The starting design is a 91-residue minibinder directed at a bacterial ABM domain-containing protein.

Target sequence: MECFIFARFHARRGNESAVARALLEVVAPSREEPGCLSIHAFRSTRDPQLFYIHSRWKDEAAFENHAGLPHTVRFVGRVETLIDHPLEVTRAERIG

Starting binder sequence: HETREERRQREIRRVRRQLADAHFRLRGSIRAYRRALAAEAEARRHGHHDYRPAEGLGPNGISPEEARRAAERLIGVIRRLERRLRELLAQ

Predicted starting complex, target first:
Amino acid sequence: MECFIFARFHARRGNESAVARALLEVVAPSREEPGCLSIHAFRSTRDPQLFYIHSRWKDEAAFENHAGLPHTVRFVGRVETLIDHPLEVTRAERIG
Amino acid sequence: HETREERRQREIRRVRRQLADAHFRLRGSIRAYRRALAAEAEARRHGHHDYRPAEGLGPNGISPEEARRAAERLIGVIRRLERRLRELLAQ
């Protein structure tokens, strides 16, 4: 069953551009993973500190494999220094 | 209109989700570390001239040191979240 991931990132004030760059750097190689069906980064139009990734994966195993890949591990390490709240990750199934 | 107890329970659920995610990511970092060590060992068995640990394994590669630091950061995150959870449960 396809696995849908909604990730939310709250940038520390002044780190907004750095978070945006980190997101762009992780989504490109993630798109090349065989198990990645889609991945996109977003910035809130109302709150410049608020960013998101929405991604779709072939199954949960594909997302788990993604979590151990170099680009993902580097991204998590970088973004943890840039945000002021812990990562919010929601796993979802499609209902419509 | 959310009561204090409802707010506390919501925060407990939030922290537990964050802990589960941090552990998931820690397992990923440990896999990356083991893979990086194996790649480094393989390169050394074949003469070293094509491997540069200080530069990583290319644009998408990660050195053992970088992966280890990522894991260490996640352990710190987990300890902070565990402390927060203990505080919430003690209220």

The binder meets the target with two helices and the loop between them. From its first helix, Arg14 forms a salt bridge with target Glu88, Phe24 lies against target Phe63, Glu64 and Ala67, and Arg31 hydrogen-bonds to the target backbone. Loop residue Ile62 rests on target Pro70 and Val73, while Glu66 of the second helix pairs with target Arg74. All structures and binding effects described here are computed rather than measured, with outcomes judged by a model's score for the interface. Mutations are always in the binder, and each design is built on and compared with the running best, initially the starting design.

The first design, Asp21Glu/Phe24Tyr/Arg25Glu/Arg31Lys, alters first-helix residues that contact target Val89 (Asp21), Phe63, Glu64 and Ala67 (Phe24), Val76 and Leu87 (Arg25), and the Glu64 backbone (Arg31). Predicted affinity is much lower. The model finds no reliable binding mode, and although some substitutions are conservative, the loss cannot be assigned to any one.

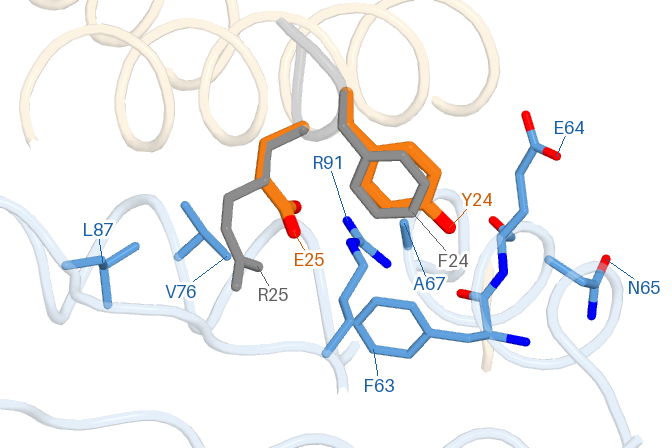
Arg25Glu and Phe24Tyr superposed on the earlier pose near target Phe63, Ala67, Val76 and Leu87, with old side chains gray, new ones orange and target residues blue. The close-ups each come from a single predicted structure, whose polar contacts are dashed; the text goes by what most predictions agree on, which may be fewer bonds.

Arg31Asn changes only the residue that hydrogen-bonds to the backbone of target Glu64. Predicted binding is far weaker, and the binder's placement becomes uncertain. Asparagine can also donate hydrogen bonds, but it probably lacks the reach of arginine.

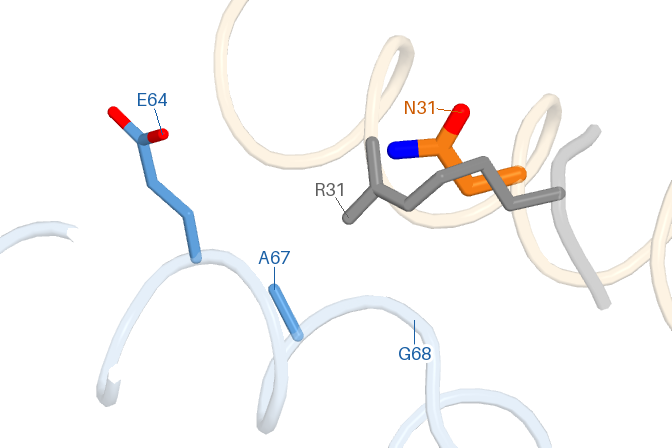
Arg31Asn beside target Glu64, Ala67 and Gly68.

In Gln18Met/Ser29Phe/Arg31Val/Ala32Ile, hydrophobic residues replace Gln18 on target Pro86, Ser29 at the edge of target Ala67 and Val73, the hydrogen-bonding Arg31, and Ala32 on target Val73. The design is greatly inferior by the score. No dependable complex emerges, for which the removal of Arg31 may be sufficient explanation.

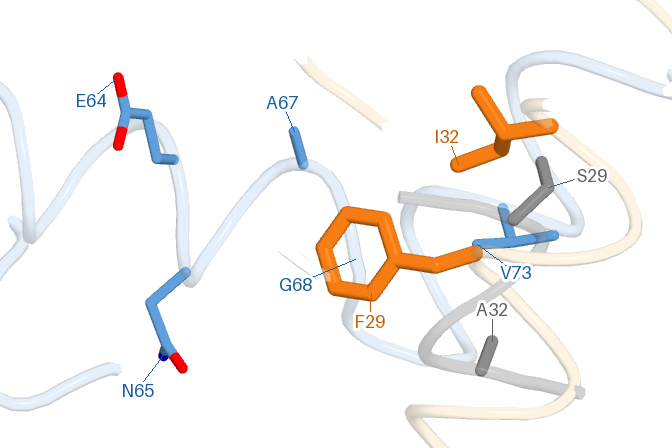
Ser29Phe and Ala32Ile near target Ala67, Gly68 and Val73.

Arg35Trp replaces a first-helix residue that only grazes target Asn65, Gly68 and Leu69. The mutation is predicted to destabilize the complex severely. Tryptophan makes just a glancing contact with target Pro70, and these slight interactions do not explain so large an effect.

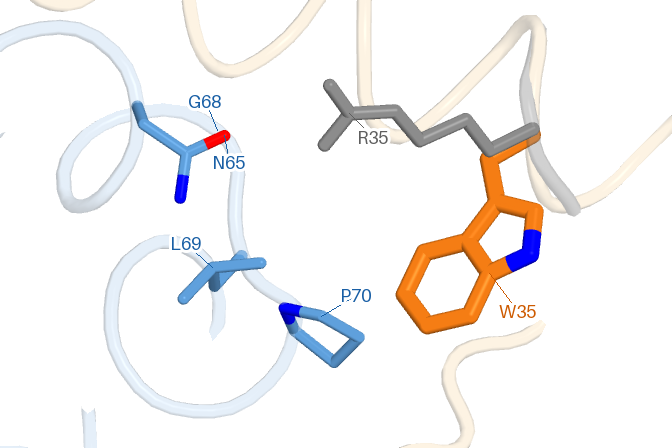
Arg35Trp with target Asn65, Gly68, Leu69 and Pro70.

Phe24Ser/Arg31Val/Ala32Met/Pro59Lys changes the ring lying on target Phe63, Glu64 and Ala67, along with Arg31 at target Glu64, Ala32 at target Val73, and Pro59, a loop residue brushing target Arg74. Predicted affinity falls sharply. The binder has no well-defined position, plausibly because it gives up both aromatic packing and the Arg31 hydrogen bond.

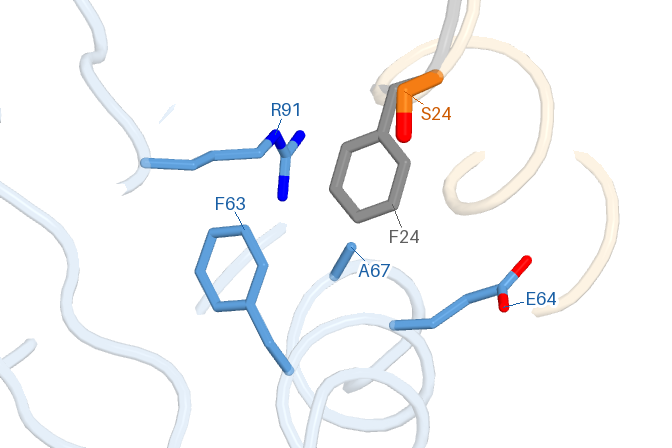
Phe24Ser superposed on the earlier pose near target Phe63, Glu64 and Ala67.

Arg25Ile/Ala32Leu/Asn60Gln/Leu81Trp spans both helices and the loop. Arg25 contacts target Val76 and Leu87, Ala32 contacts Val73, Asn60 skims Pro29, Pro70 and His71, and Leu81 rests on Pro86. Predicted binding is much weaker. Ile25 now meets target Val89 instead, Leu32 adds Gly68 and Pro70, Trp81 adds Glu88, and Gln60 stays peripheral. Binder Gln18 shifts from target Pro86 to Glu88 and Val89, and binder Phe24 leaves target Ala67, suggesting that the new contacts come at the cost of displacing the first helix.

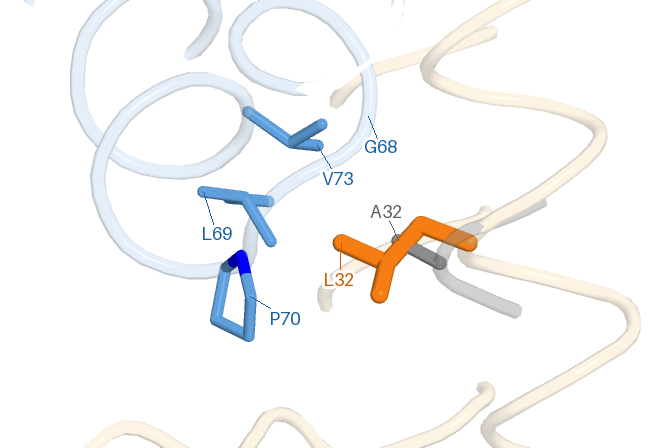
Ala32Leu among target Gly68, Pro70 and Val73.

Phe24Tyr/Ile62Ala adds a hydroxyl to the ring on target Phe63, Glu64 and Ala67 and shortens the loop residue covering target Pro70 and Val73. By the score, this design is far inferior. It cannot be placed with confidence; a poorly accommodated hydroxyl, lost hydrophobic packing, or both could be responsible.

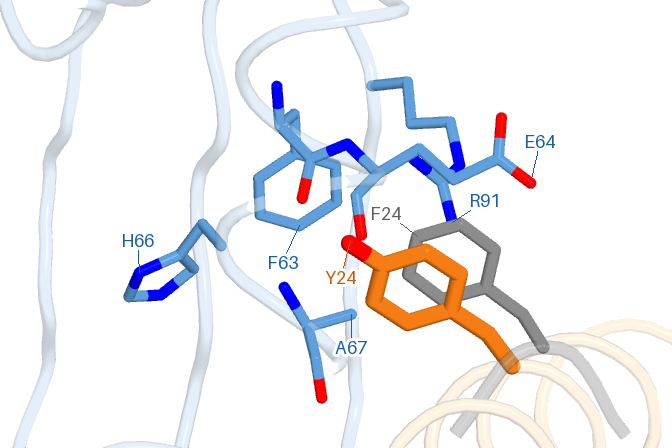
Phe24Tyr superposed on the earlier pose beside target Phe63, Glu64 and Ala67.

Phe24Leu/Glu66Tyr replaces the same ring together with the glutamate that forms a salt bridge to target Arg74. The pair is predicted to destabilize the complex greatly, and the binding mode is unresolved. Leucine offers less flat surface and tyrosine no negative charge, so either could contribute.

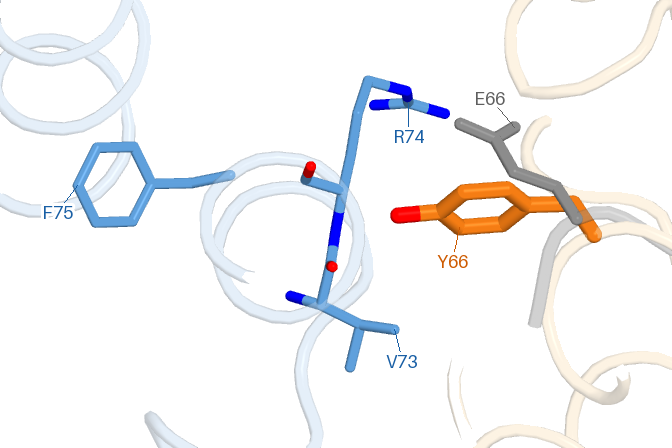
Glu66Tyr superposed on the earlier pose near target Val73 and Arg74.

Gly28Ala adds a methyl group in the first helix, where glycine scarcely reaches target Ala67, Gly68 and Val73. Predicted affinity is higher, and this design becomes the running best. Ala28 sits against target Ala67, probably filling a small gap, and alanine's greater helix propensity may also help.

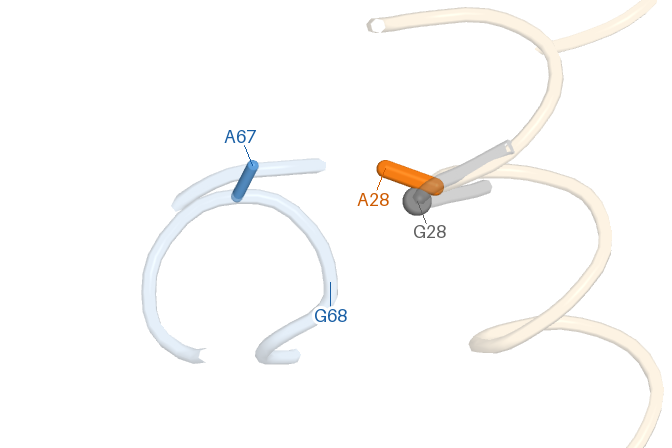
Gly28Ala facing target Ala67 and Gly68.

Leu74Tyr alters a second-helix residue that lies on target Val76. Predicted binding weakens substantially. The tyrosine contacts and hydrogen-bonds to target Glu80, and binder Arg35 gains hydrogen bonds to target Asn65 and Gly68. However, binder Arg14 loses its salt bridge, and binder Asp21 and Arg73 leave target Val89 and Thr81, respectively. The larger, more polar side chain appears to unsettle the wider interface.

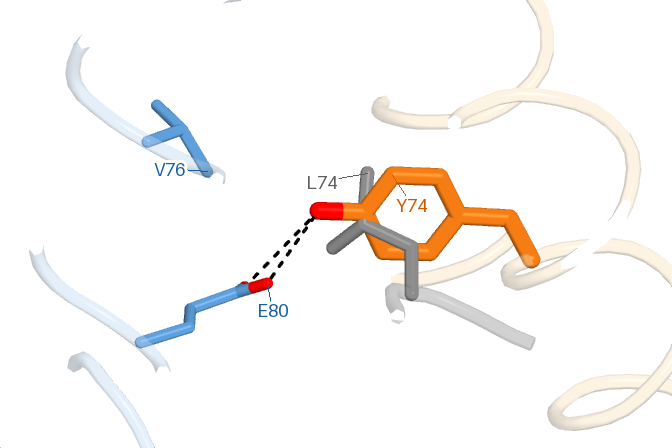
Leu74Tyr with target Val76 and Glu80.

Ala54Ser/Ala70Val combines a loop position lacking persistent target contact with a second-helix position just within reach of target Val73 and Gly77. The design is superior by the score, and both mutations are carried forward. Val70 packs against those two target residues, and binder Arg73 gains contact with target Glu80. Since Ser54 remains unengaged, valine filling the space over the target helix is the likelier cause, though it is not tested alone.

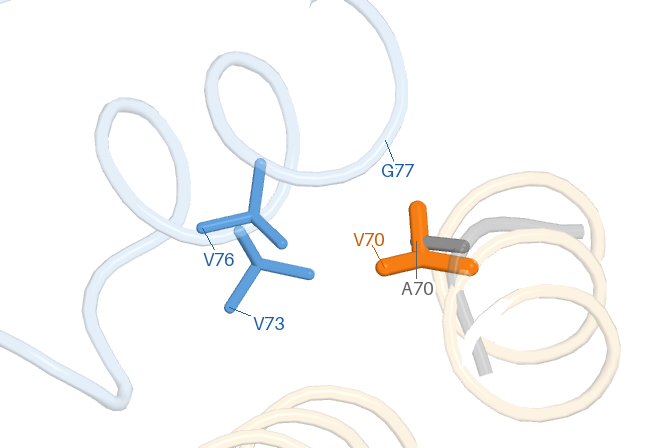
Ala70Val near target Val73, Val76 and Gly77.

Ala28Arg puts a long, charged side chain in place of the methyl group on target Ala67. Predicted affinity is far lower, and the model no longer settles on a bound arrangement. The helices probably approach too closely here to accommodate arginine.

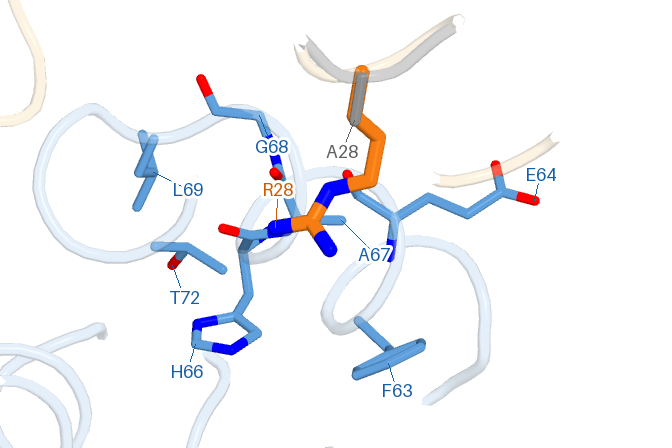
Ala28Arg superposed on the earlier pose near target Glu64, Ala67 and Gly68.

Asp21Ser/Ala28Gly/Ser29Ala/Val70Ala trims four side chains: Asp21 on target Val89, Ala28 on Ala67, Ser29 at the margin of Val73, and Val70 on Val73 and Gly77. Predicted binding is weaker. All four replacements touch the target only lightly, and binder Arg73 loses target Glu80 and Thr81, although binder Arg25 gains a salt bridge to Glu80. The result is consistent with reopening the gaps that Ala28 and Val70 fill.

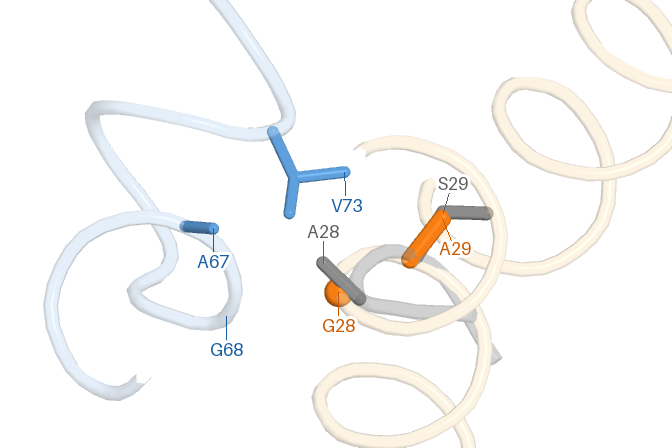
Ala28Gly and Ser29Ala opposite target Ala67, Gly68 and Val73.

Ser29Ile/Ala32Tyr/Ile62Gln/Val77Arg changes Ser29, which grazes target Val73, Ala32, which rests on it, Ile62 over target Pro70 and Val73, and Val77 at the edge of target Glu80. These mutations are predicted to destabilize the complex strongly. No credible placement results; crowding around target Val73 and a more polar loop are both possible causes.

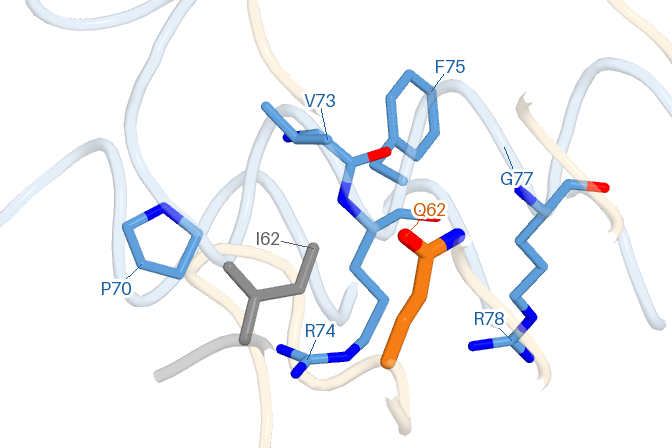
Ile62Gln superposed on the earlier pose near target Pro70, Val73 and Arg74.

Ala28Phe introduces an aromatic ring where alanine meets target Ala67. The design is inferior by the score. Phe28 contacts target Glu64, Ala67 and Gly68, but binder Arg31 loses its hydrogen bond to the Glu64 backbone. The ring apparently gains surface at the expense of a more valuable neighboring interaction.

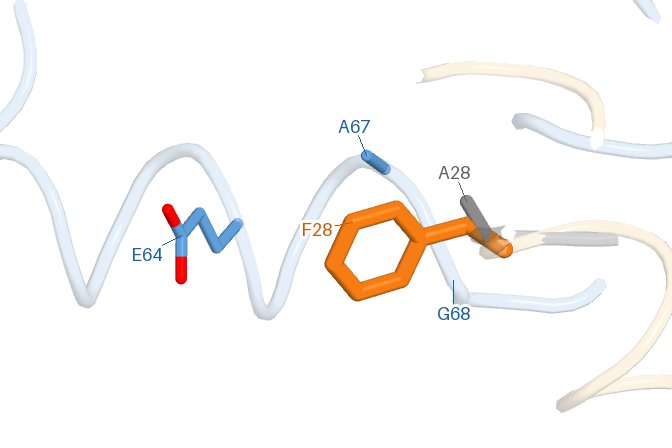
Ala28Phe against target Glu64, Ala67 and Gly68.

Asp21Asn/Gly61Glu neutralizes the residue on target Val89 and adds a side chain to the loop glycine, which has a backbone hydrogen bond with target Arg74. Predicted affinity is essentially unchanged, and the running best is retained. Both interactions persist, suggesting that neither depends much on side-chain charge.

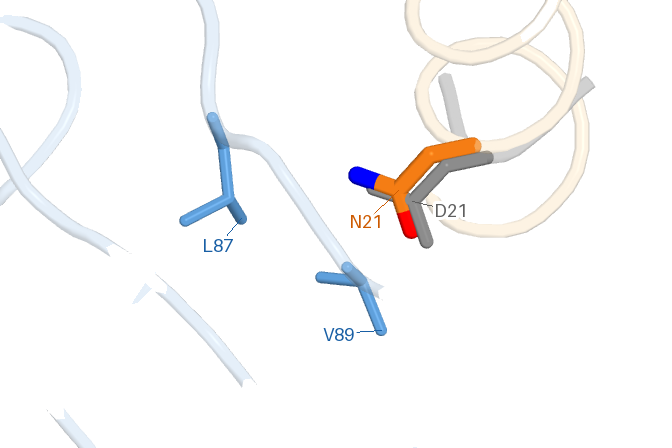
Asp21Asn beside target Leu87 and Val89.

Glu66Lys reverses the charge of the residue paired with target Arg74. Predicted binding is far weaker, with no trustworthy model of the complex. Replacing a salt bridge with two adjacent positive charges is the likely reason.

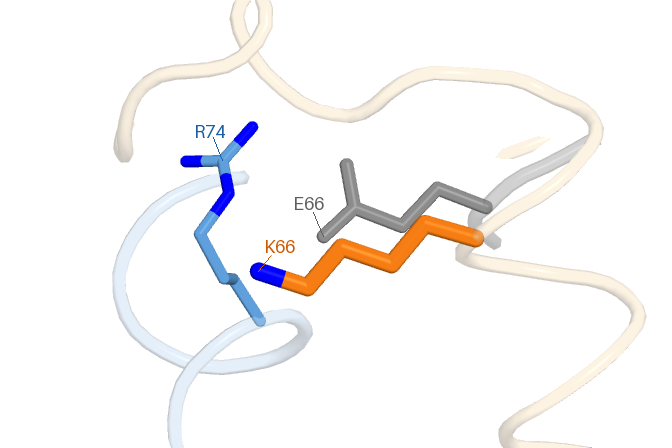
Glu66Lys superposed on the earlier pose next to target Arg74.

Arg25Phe/Ser29Ala/Arg35Glu/Gly61Ile changes Arg25 on target Val76 and Leu87, Ser29 near target Val73, Arg35 at the fringe of target Asn65, Gly68 and Leu69, and Gly61 at target Arg74. The set is predicted to stabilize the complex and becomes the running best. Phe25 keeps the arginine's contacts and extends to target Ala67 and Val89. Ala29 remains marginal, Glu35 has no lasting contact, and Ile61 preserves the backbone hydrogen bond. Binder Asp21 also gains a hydrogen bond to the target Val89 backbone, and binder Val77 settles on target Glu80. An aromatic ring in a hydrophobic patch is an attractive explanation, but no design isolates it.

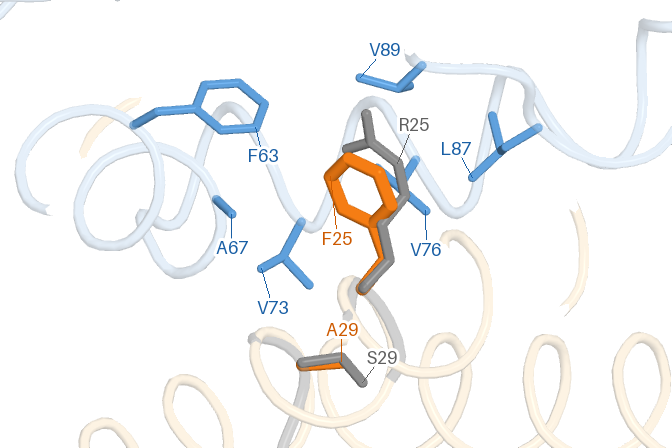
Arg25Phe and Ser29Ala with target Ala67, Val73, Val76, Leu87 and Val89.

Ala28Gln/Ile62Gln places polar amides at the positions contacting target Ala67 and target Pro70 and Val73, respectively. Predicted affinity is lower. Gln28 touches target Ala67 and Gly68 while binder Phe25 loses Ala67, and Gln62 merely brushes target Arg74. Crowding at the first site and lost hydrophobic cover at the second may both contribute.

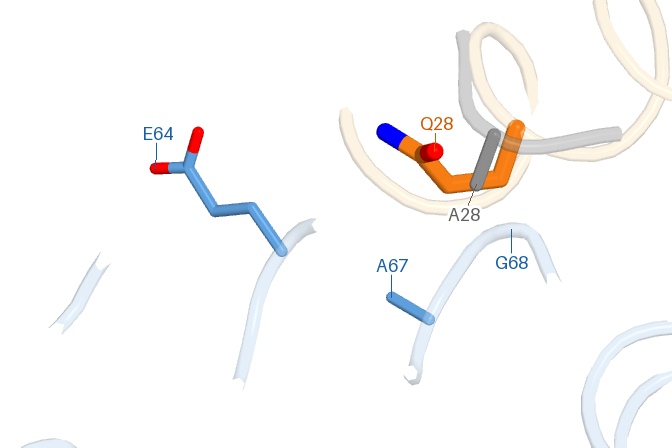
Ala28Gln near target Glu64, Ala67 and Gly68.

The best design overall is therefore Arg25Phe/Gly28Ala/Ser29Ala/Arg35Glu/Ala54Ser/Gly61Ile/Ala70Val relative to the start. Its interface is modelled with confidence, and its predicted binding is much stronger than that of the starting design.

Final binder sequence: HETREERRQREIRRVRRQLADAHFFLRAAIRAYREALAAEAEARRHGHHDYRPSEGLGPNIISPEEARRVAERLIGVIRRLERRLRELLAQ

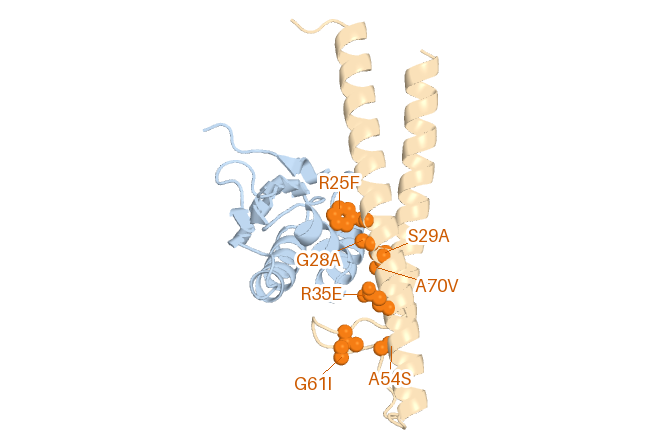
The whole final complex, with the target pale blue, the binder pale orange and side chains that differ from the start as orange spheres.

For this target, the predictions favor a closely fitted nonpolar center bordered by specific polar interactions. Binder Phe24 and Phe25 cover target Phe63, Ala67, Val76, Leu87 and Val89, while binder Ile62 covers target Pro70 and Val73, although these three positions are only ever varied alongside others. Where the helices pass closely, modest side chains are preferred: alanine at binder position 28 against target Ala67, apparently valine at 70 against target Val73 and Gly77, and leucine rather than tyrosine at 74 against target Val76.

The best-supported polar requirements are binder Arg31, reaching the backbone of target Glu64, and binder Glu66, opposite target Arg74. Salt bridges from binder Arg14 to target Glu88 and binder Arg80 to target Glu80 complete the modelled border but are not tested directly. Binder position 61, which bonds through its backbone, appears permissive. The predictions argue against shortening Arg31, placing a positive charge at 66, or introducing bulky residues at 28, 35 or 74, and they disfavor added contacts that displace those already holding the helices in position.